# Fitting a nanobody to a fatty-acid binding protein

A lone arginine sits on a loop, in a site rich in phenylalanine and methionine. It belongs to our target, a cytosolic fatty-acid binding domain protein from the moth superfamily Gelechioidea.

The target sequence: MSYLGKEYHLESQENFEAFLDTFGPDAPEAFKKAMLNQKAFLKLVKNGDSYTLYTNSVDNTTKELTFKSGVEFDEQLRGNACKTTITVDGNVVTQVQKFDNGVVMTIKREFTDNQLVATITMSQWDGVAKRIYKA

The starting binder, a 116-residue nanobody: QVQLQESGGGLVQAGGSLRLSCAASGNPLSTYDVGWYRQAPGKEREFVAGIVWGLRVYADSVKGRFTISRDNAKNTVYLQMNSLKPEDTAVYYCAAWKLFSPTSYWGQGTQVTVSS

In silico complex, binder last:
Amino acid sequence: MSYLGKEYHLESQENFEAFLDTFGPDAPEAFKKAMLNQKAFLKLVKNGDSYTLYTNSVDNTTKELTFKSGVEFDEQLRGNACKTTITVDGNVVTQVQKFDNGVVMTIKREFTDNQLVATITMSQWDGVAKRIYKA
Amino acid sequence: QVQLQESGGGLVQAGGSLRLSCAASGNPLSTYDVGWYRQAPGKEREFVAGIVWGLRVYADSVKGRFTISRDNAKNTVYLQMNSLKPEDTAVYYCAAWKLFSPTSYWGQGTQVTVSS
């Protein structure tokens, strides 16, 4: 699979501010501004039966998340615990995060040789956000 | 469900410092986003500082002067306020919320008064 091991860098985003507004009625503008201006990257590496998803945090530190396709695990998402499943199916990588308040967030990542389209949906939100990355 | 109690407010001269504390009970603060807000008389409540999705964020008016921190062992969040100005005078509220939740939990507030 030609996309494995490639770095994809965020180029554009659609409706992402509306998604950030779902973080709660008191979510600060300073946080939303930091997320909107993030110079995000993503790389997926396969090692045997396992995958490692490399991303950057808003503070530019690299985050590594190791998983097996289709196997649920406990994730501490920056102080917010969730149960996460990441499924790799060809060039489509789907991440499902189930939070303890019943919210389910889904990130569908569609890879080509030169582009990654990440589509974000959430169970109590009727919108769709996209983040478009270039290799 | 988390209950929040602020302390550390008081009267201070301009240029001085105060440290606010917000002690939590009922649930670990480590599972919440947390923040400090303030409300001056006749004004709307405004954001001061927070730890949101693990990122420390500050209002422009306090950046460089205020520092937020969290001690998970003591289930407490702090606001260190340095170089205080009369415009910082307000009731300061501690808040906690979960991602994607319409509900936030608030303390009763602590008064900070900065005299010239």
């Amino acid at each position: 699979m030609s996309y494995l091991g490639k770095e994809y860098h965020l180029e554009s985003q659609e409706n992402f501010e509306a998604f950030l507004d779902t973080f709660g009625p008191d979510a600060p503008e300073a946080f939303k501004k930091a997320m909107l201006n993030q110079k995000a990257f993503l790389k997926l590496v396969k090692n045997g039966d396992s995958y490692t998803l490399y991303t950057n945090s808003v503070d530019n530190t690299t985050k590594e998340l190791t998983f097996k396709s289709g196997v649920e695990f406990d994730e501490q998402l920056r102080g917010n615990a969730c149960k996460t499943t990441i499924t790799v199916d060809g060039n489509v990588v789907t991440q499902v995060q189930k939070f303890d308040n019943g919210v389910v967030m889904t990130i569908k990542r569609e890879f080509t040789d030169n582009q990654l389209v990440a589509t974000i949906t959430m169970s109590q939100w009727d919108g769709v956000a996209k983040r478009i990355y270039k290799a | 469900q988390v209950q929040l109690q602020e302390s550390g407010g008081g009267l201070v001269q301009a240029g001085g410092s105060l440290r606010l504390s917000c002690a939590a009970s009922g649930n670990p603060l480590s599972t919440y986003d947390v923040g400090w807000y303030r409300q001056a008389p006749g004004k709307e409540r405004e954001f001061v500082a927070g730890i949101v999705w693990g990122l420390r964020v500050y209002a422009d008016s306090v950046k460089g002067r205020f520092t937020i921190s969290r001690d998970n062992a003591k289930n407490t969040v702090y606001l260190q306020m340095n170089s205080l100005k009369p415009e910082d005078t307000a009731v300061y509220y501690c808040a906690a919320w979960k991602l994607f939740s319409p509900t936030s939990y608030w303390g009763q507030g602590t008064q900070v008064t900065v005299s010239s």

That arginine is target R78; numbering runs sequentially along each chain, without an antibody scheme. Every structure and outcome here is computed, and none is measured. Each variant is built on and compared with the reference, the best design so far.

## 1. S104->A

What is the net effect of S104->A in CDR3? The prediction shows essentially none, so the starting design remains the reference.

Serine hydrogen-bonds to target D26, whereas alanine lacks the hydroxyl and only grazes target P25. Binder K98 also loses its salt bridge to target D100, but new contacts from binder W97 to target F23 and P25 may compensate.

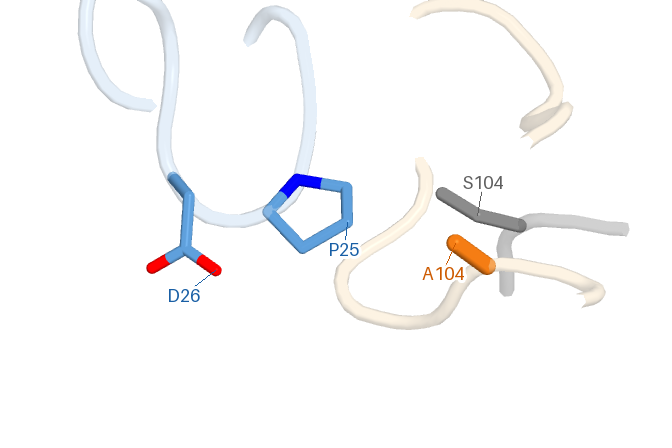
S104->A near target P25 and D26, with the old side chain gray, the new one orange and target residues blue. Only one of the repeated predictions is pictured each time, with dashes for its possible hydrogen bonds; some don't hold up in repeat predictions, and the text doesn't count them.

## 2. G54->I/R56->S

Suppose G54->I/R56->S enters CDR2: what happens to binding? It is predicted to improve, and this variant becomes the reference.

Glycine hardly reaches the target, while isoleucine rests against target M35, a good hydrophobic partner. Binder R56 has no steady contact, but serine hydrogen-bonds to target R78 and removes a like charge from its neighborhood. Either mutation could be responsible.

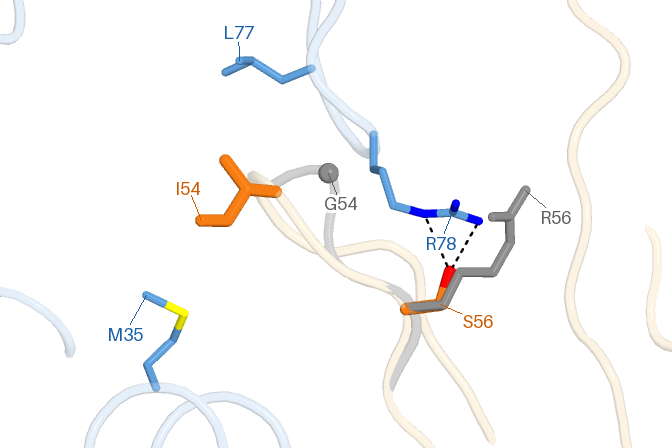
G54->I/R56->S near target M35, L77 and R78, with the old binder laid onto the new pose.

## 3. S56->N/Y58->V/F100->Y

Does S56->N/Y58->V/F100->Y cost us anything? No, predicted binding holds about level, and the reference stays.

In CDR2, asparagine drops the hydrogen bond to target R78, and position 58 makes little contact either way. In CDR3, tyrosine gives up target F19, F23 and M105 but bonds to the backbone of target Q124, perhaps an even trade.

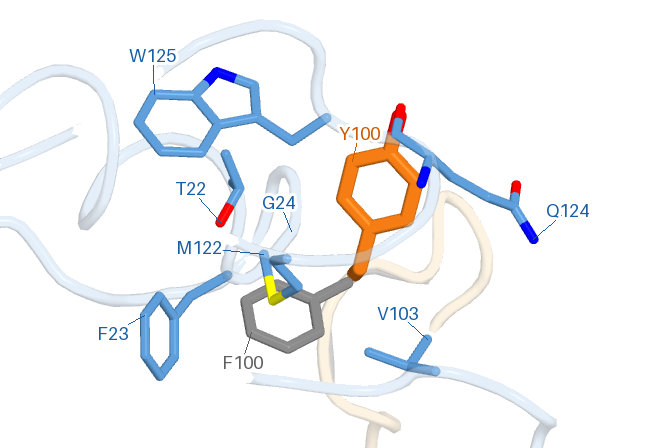
F100->Y among target T22, F23, V103, M122 and Q124.

## 4. I54->G

Is binding increased, decreased or unchanged by I54->G? It is predicted to decrease, so we keep isoleucine.

Glycine makes a backbone hydrogen bond to target R78 but has no side chain to cover target M35. Because binder S56 remains, this variant shows that isoleucine has value of its own.

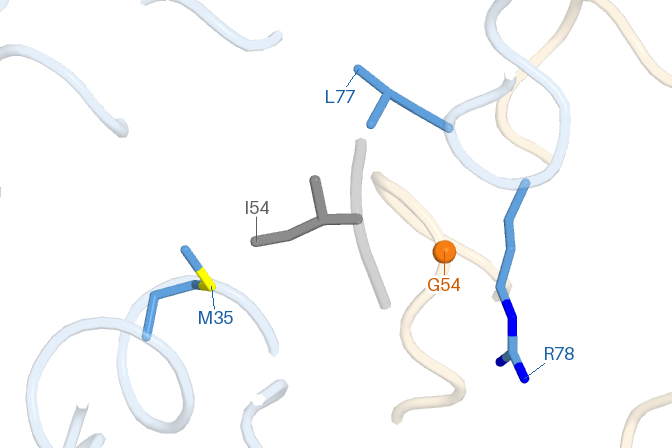
I54->G beside target M35, L77 and R78.

## 5. L55->F/F100->L

Is L55->F/F100->L favorable or unfavorable? It is modelled as unfavorable, and the reference stands.

In CDR2, the larger F55 trades target F31 for target S57, and its neighbor I54 leaves target M35. Binder L100 loses target F19, F23 and M105 while reaching Q124. The new ring may crowd CDR2, though we cannot separate the mutations.

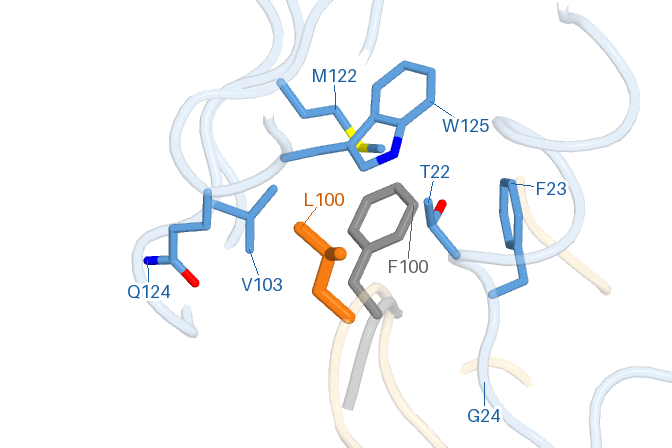
F100->L among target T22, F23, V103, M122 and Q124.

## 6. S30->Y/W53->T/S56->W

What is the net effect of S30->Y/W53->T/S56->W? We see a large predicted loss and keep none of it.

The variant cannot be reliably placed on the target. In the reference, binder S30 and S56 hydrogen-bond to target A81 and R78, while binder W53 nestles among target F19, F23, F31, M35 and M105. Threonine is probably too small for that pocket, though the two added rings could also interfere.

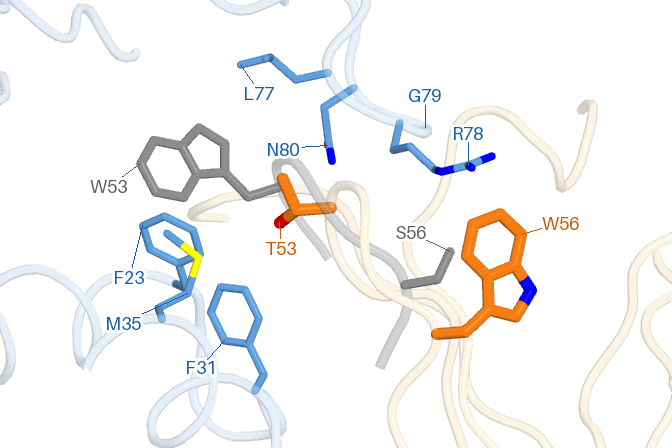
W53->T/S56->W with target F23, F31, M35 and R78.

## 7. I54->L/L55->N/S101->I

Suppose we introduce I54->L/L55->N/S101->I: how does binding respond? It is expected to weaken sharply, so the reference stays.

Binder position 54 shifts from target M35 to L77 and K63. Polar N55 keeps target V58 but loses F31 and M35, while binder position 101 has no steady contact before or after. Uncovering the target's hydrophobic helix face is a plausible cause.

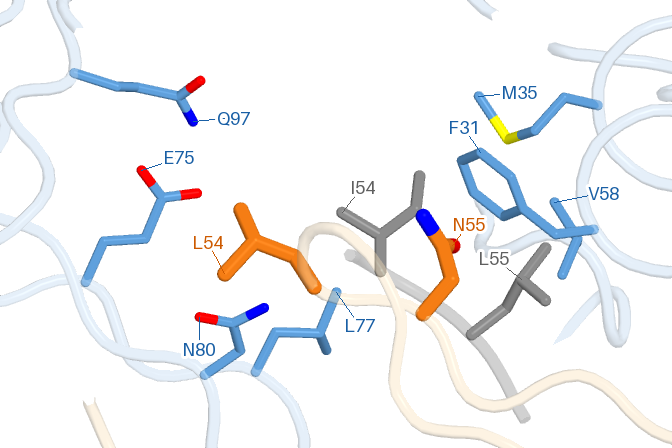
I54->L/L55->N near target F31, M35, V58 and L77.

## 8. S56->I/L99->I/F100->L

Does S56->I/L99->I/F100->L cost any binding? No, it brings a predicted gain and becomes the reference.

Binder I56 replaces a hydrogen bond to target R78 with packing, which arginine's hydrocarbon stem can accommodate. Binder I99 adds target V103 and M122, while L100 leaves target F19, F23 and M105 for Q124 and W125. F100->L also appears in variant 5, which loses, so the accompanying mutations seem to matter.

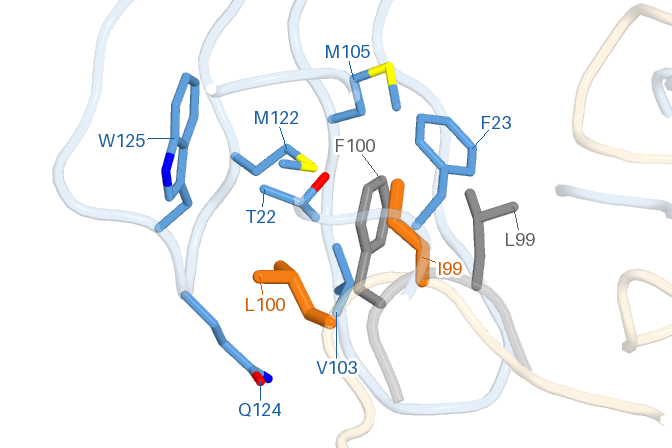
L99->I/F100->L among target T22, F23, V103, M122 and W125.

## 9. V57->D/L100->H/S104->T

Does V57->D/L100->H/S104->T increase binding, decrease it or leave it unchanged? Predicted binding decreases greatly, and the variant is dropped.

No trustworthy pose emerges, so only the old contacts can guide us. Binder V57 lies on target A30 and F31, L100 on a patch including target V103 and M122, and S104 bonds to target D26. Aspartate and histidine probably suit those nonpolar surfaces poorly.

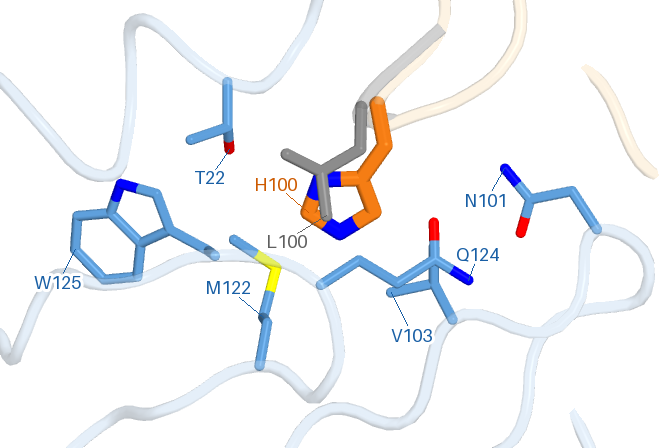
L100->H near target T22, V103, M122 and W125, with the variant laid onto the earlier design's pose.

## 10. I54->G

Is I54->G favorable or unfavorable in the present reference? It is computed to be unfavorable, and isoleucine stays.

Both the packing on target M35 and a backbone hydrogen bond to target R78 disappear. Glycine merely brushes the target, and its flexibility may also loosen CDR2.

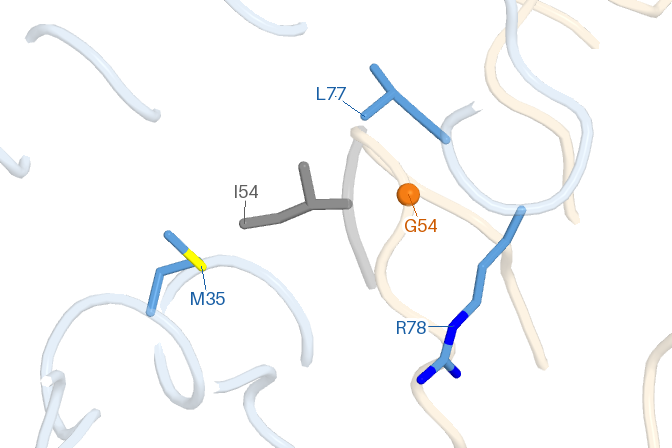
I54->G with target M35, L77 and R78.

## 11. V57->W

What net effect does V57->W have? The predicted loss is large, so valine remains.

Tryptophan keeps valine's partners, target A30 and F31, and adds P28, A34 and V58. Yet CDR1 loses hydrogen bonds to target N80, A81 and D100. The bulky ring may lever the binder out of position, gaining local contact at the expense of the overall fit.

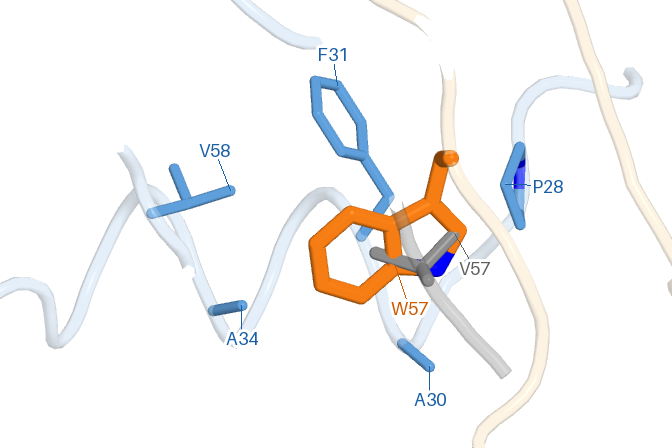
V57->W against target P28, A30, F31, A34 and V58.

## 12. V52->I

Suppose CDR2 receives V52->I: what happens? Binding is predicted to improve, giving us a new reference.

Isoleucine retains target P28 and F31 and also reaches F23. Neighboring contacts reshuffle, but the simplest reading is that one extra carbon fills a small hydrophobic gap.

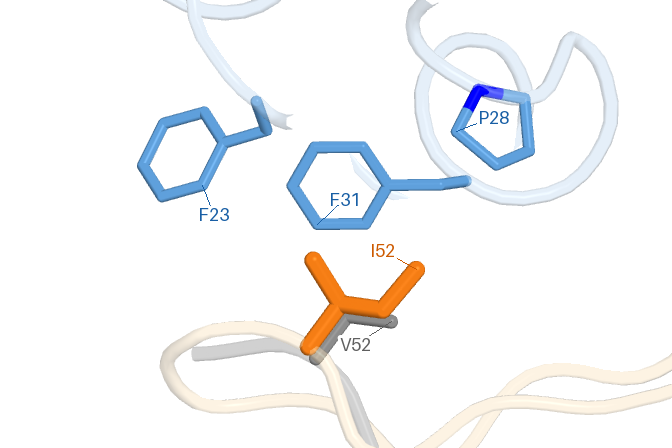
V52->I beside target F23, P28 and F31.

## 13. T31->N/I54->G

Is there a cost to T31->N/I54->G? Yes, predicted binding falls steeply, and neither mutation is kept.

In CDR1, asparagine adds a hydrogen bond to the existing contact with target D100. Glycine again abandons target M35, and this time binder W53 loses it too. The earlier glycine variants make position 54 the likelier cause, though asparagine may deepen the loss.

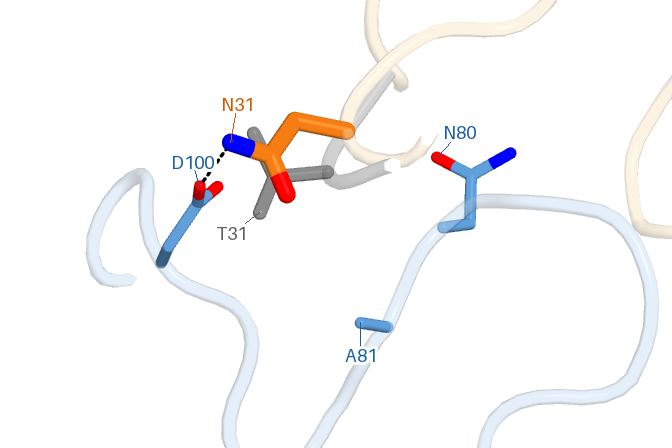
T31->N near target N80, A81 and D100.

## 14. T31->N/L100->F

With T31->N/L100->F, is binding increased, decreased or unchanged? The prediction is a decrease, so the reference holds.

Asparagine again bonds to target D100. Phenylalanine keeps target T22, V103 and M122 but misses Q124 and W125, and binder I52 slips off target F23. Lost packing may outweigh the added bond, but neither mutation is tested alone.

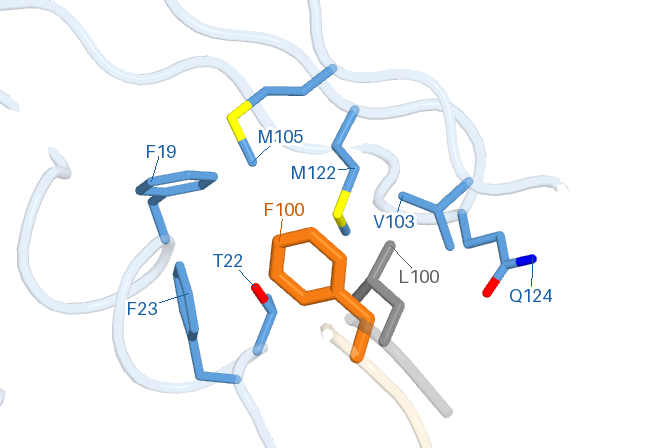
L100->F among target T22, F23, V103, M122 and Q124.

## 15. T31->Y/I51->L/L55->V

Would you call T31->Y/I51->L/L55->V favorable or unfavorable? It is favorable in the prediction, and all three mutations join the reference.

Tyrosine spans target A81 and D100, where threonine meets only D100, and its CDR1 neighbors Y32 and D33 now bond to the backbone of target N80. In CDR2, L51 largely withdraws from target R78, while the smaller V55 still covers target F31, M35 and V58. A better-seated CDR1 may explain the gain.

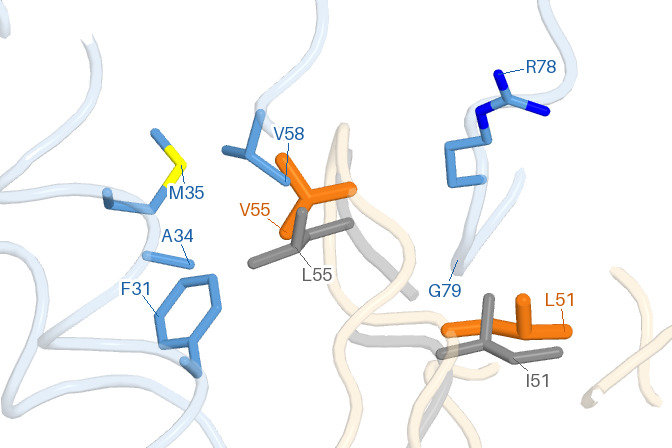
I51->L/L55->V near target F31, M35, V58 and R78.

## 16. S30->N

What is the net effect of S30->N in CDR1? Modelled binding is about the same, so serine stays.

The backbone bonds to target Q76 and A81 persist with either residue. Asparagine adds a side-chain bond to target Q76, perhaps offset by binder Y32 losing its bond to target N80.

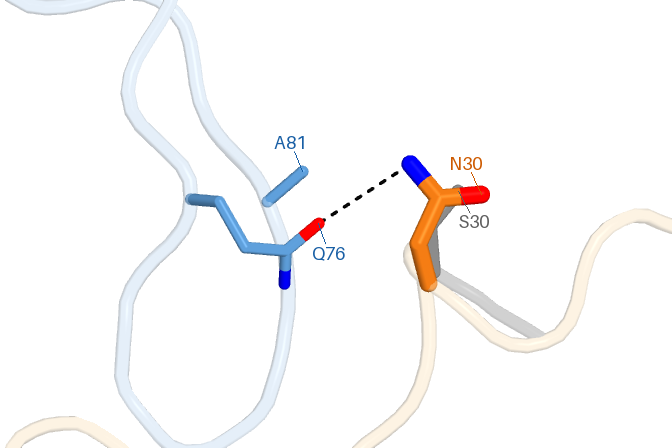
S30->N beside target Q76 and A81.

## 17. I52->V/V57->L/K98->R

Suppose we make I52->V/V57->L/K98->R: what becomes of binding? It is expected to weaken, and the reference is unchanged.

Binder V52 loses target F23 and P28, while L57 adds target A30 and R98 preserves the salt bridge to target D100. Shortening position 52 is the natural suspect given variant 12, though the other mutations may contribute.

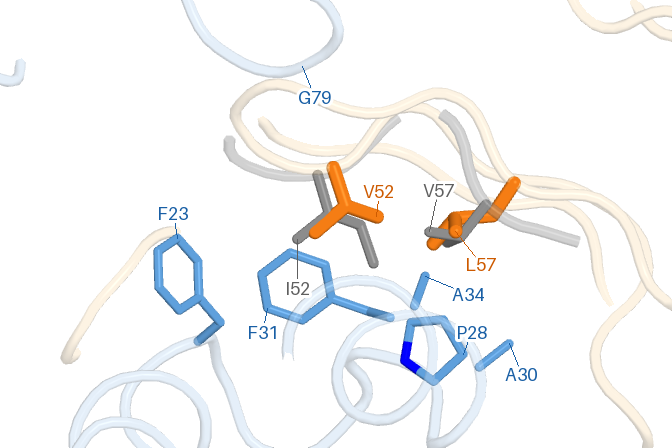
I52->V/V57->L near target F23, P28, A30 and F31.

## 18. I54->P

Does I54->P cost us anything? Yes, the predicted cost is large, and we keep isoleucine.

Proline leaves target M35 and only skims K63, L77 and R78. CDR1 also loses its bonds to target N80. Proline restricts the backbone and lacks an amide hydrogen, so it may distort CDR2 and disturb the wider interface.

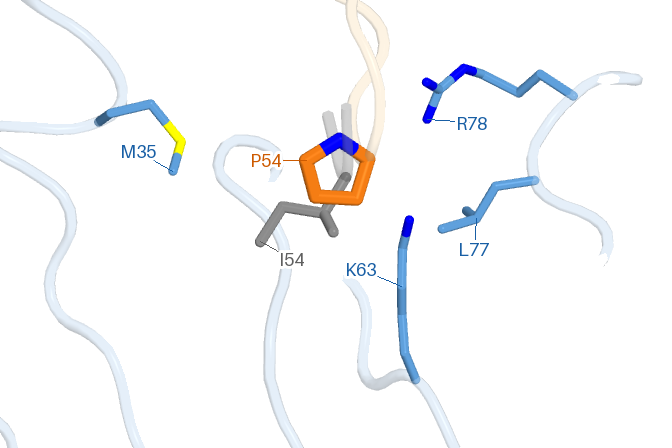
I54->P with target M35, K63, L77 and R78.

## What this target wants

The best design is variant 15, predicted to bind far better than the start. Altogether it carries T31->Y/I51->L/V52->I/G54->I/L55->V/R56->I/L99->I/F100->L.

Its sequence: QVQLQESGGGLVQAGGSLRLSCAASGNPLSYYDVGWYRQAPGKEREFVAGLIWIVIVYADSVKGRFTISRDNAKNTVYLQMNSLKPEDTAVYYCAAWKILSPTSYWGQGTQVTVSS

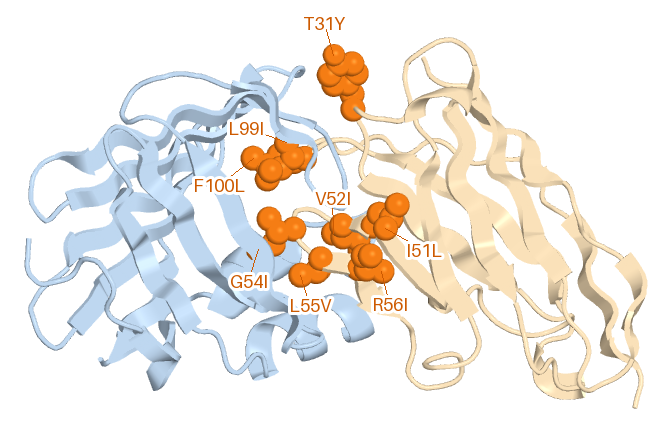
The final complex, with the target pale blue, the binder pale orange and side chains that differ from the start as orange spheres.

The predictions favor a hydrophobic CDR2 with closely fitted side chains. The firmest evidence, from single mutations, supports isoleucine at 52 against target F23, P28 and F31, and isoleucine at 54 against target M35. Between them, binder W53 fills a hydrophobic pocket. Compact valines at 55 and 57 cover target F31, and binder I56 lies along target R78.

In CDR3, the favored design sets aliphatic I99 and L100 against target V103 and M122, with positive K98 opposite target D100. CDR1 supplies a tyrosine at 31 and hydrogen bonds to target Q76, N80 and A81. These preferences are less certain, since they rest on combined mutations and modelled contacts.

The predictions argue against glycine or proline at binder position 54 and tryptophan at 57. More tentatively, they disfavor a small residue at 53 and polar ones at 55 or 57. Extra hydrogen bonds bring no dependable gain, so the favored approach is to fill hydrophobic gaps snugly while leaving the neighboring loops in place.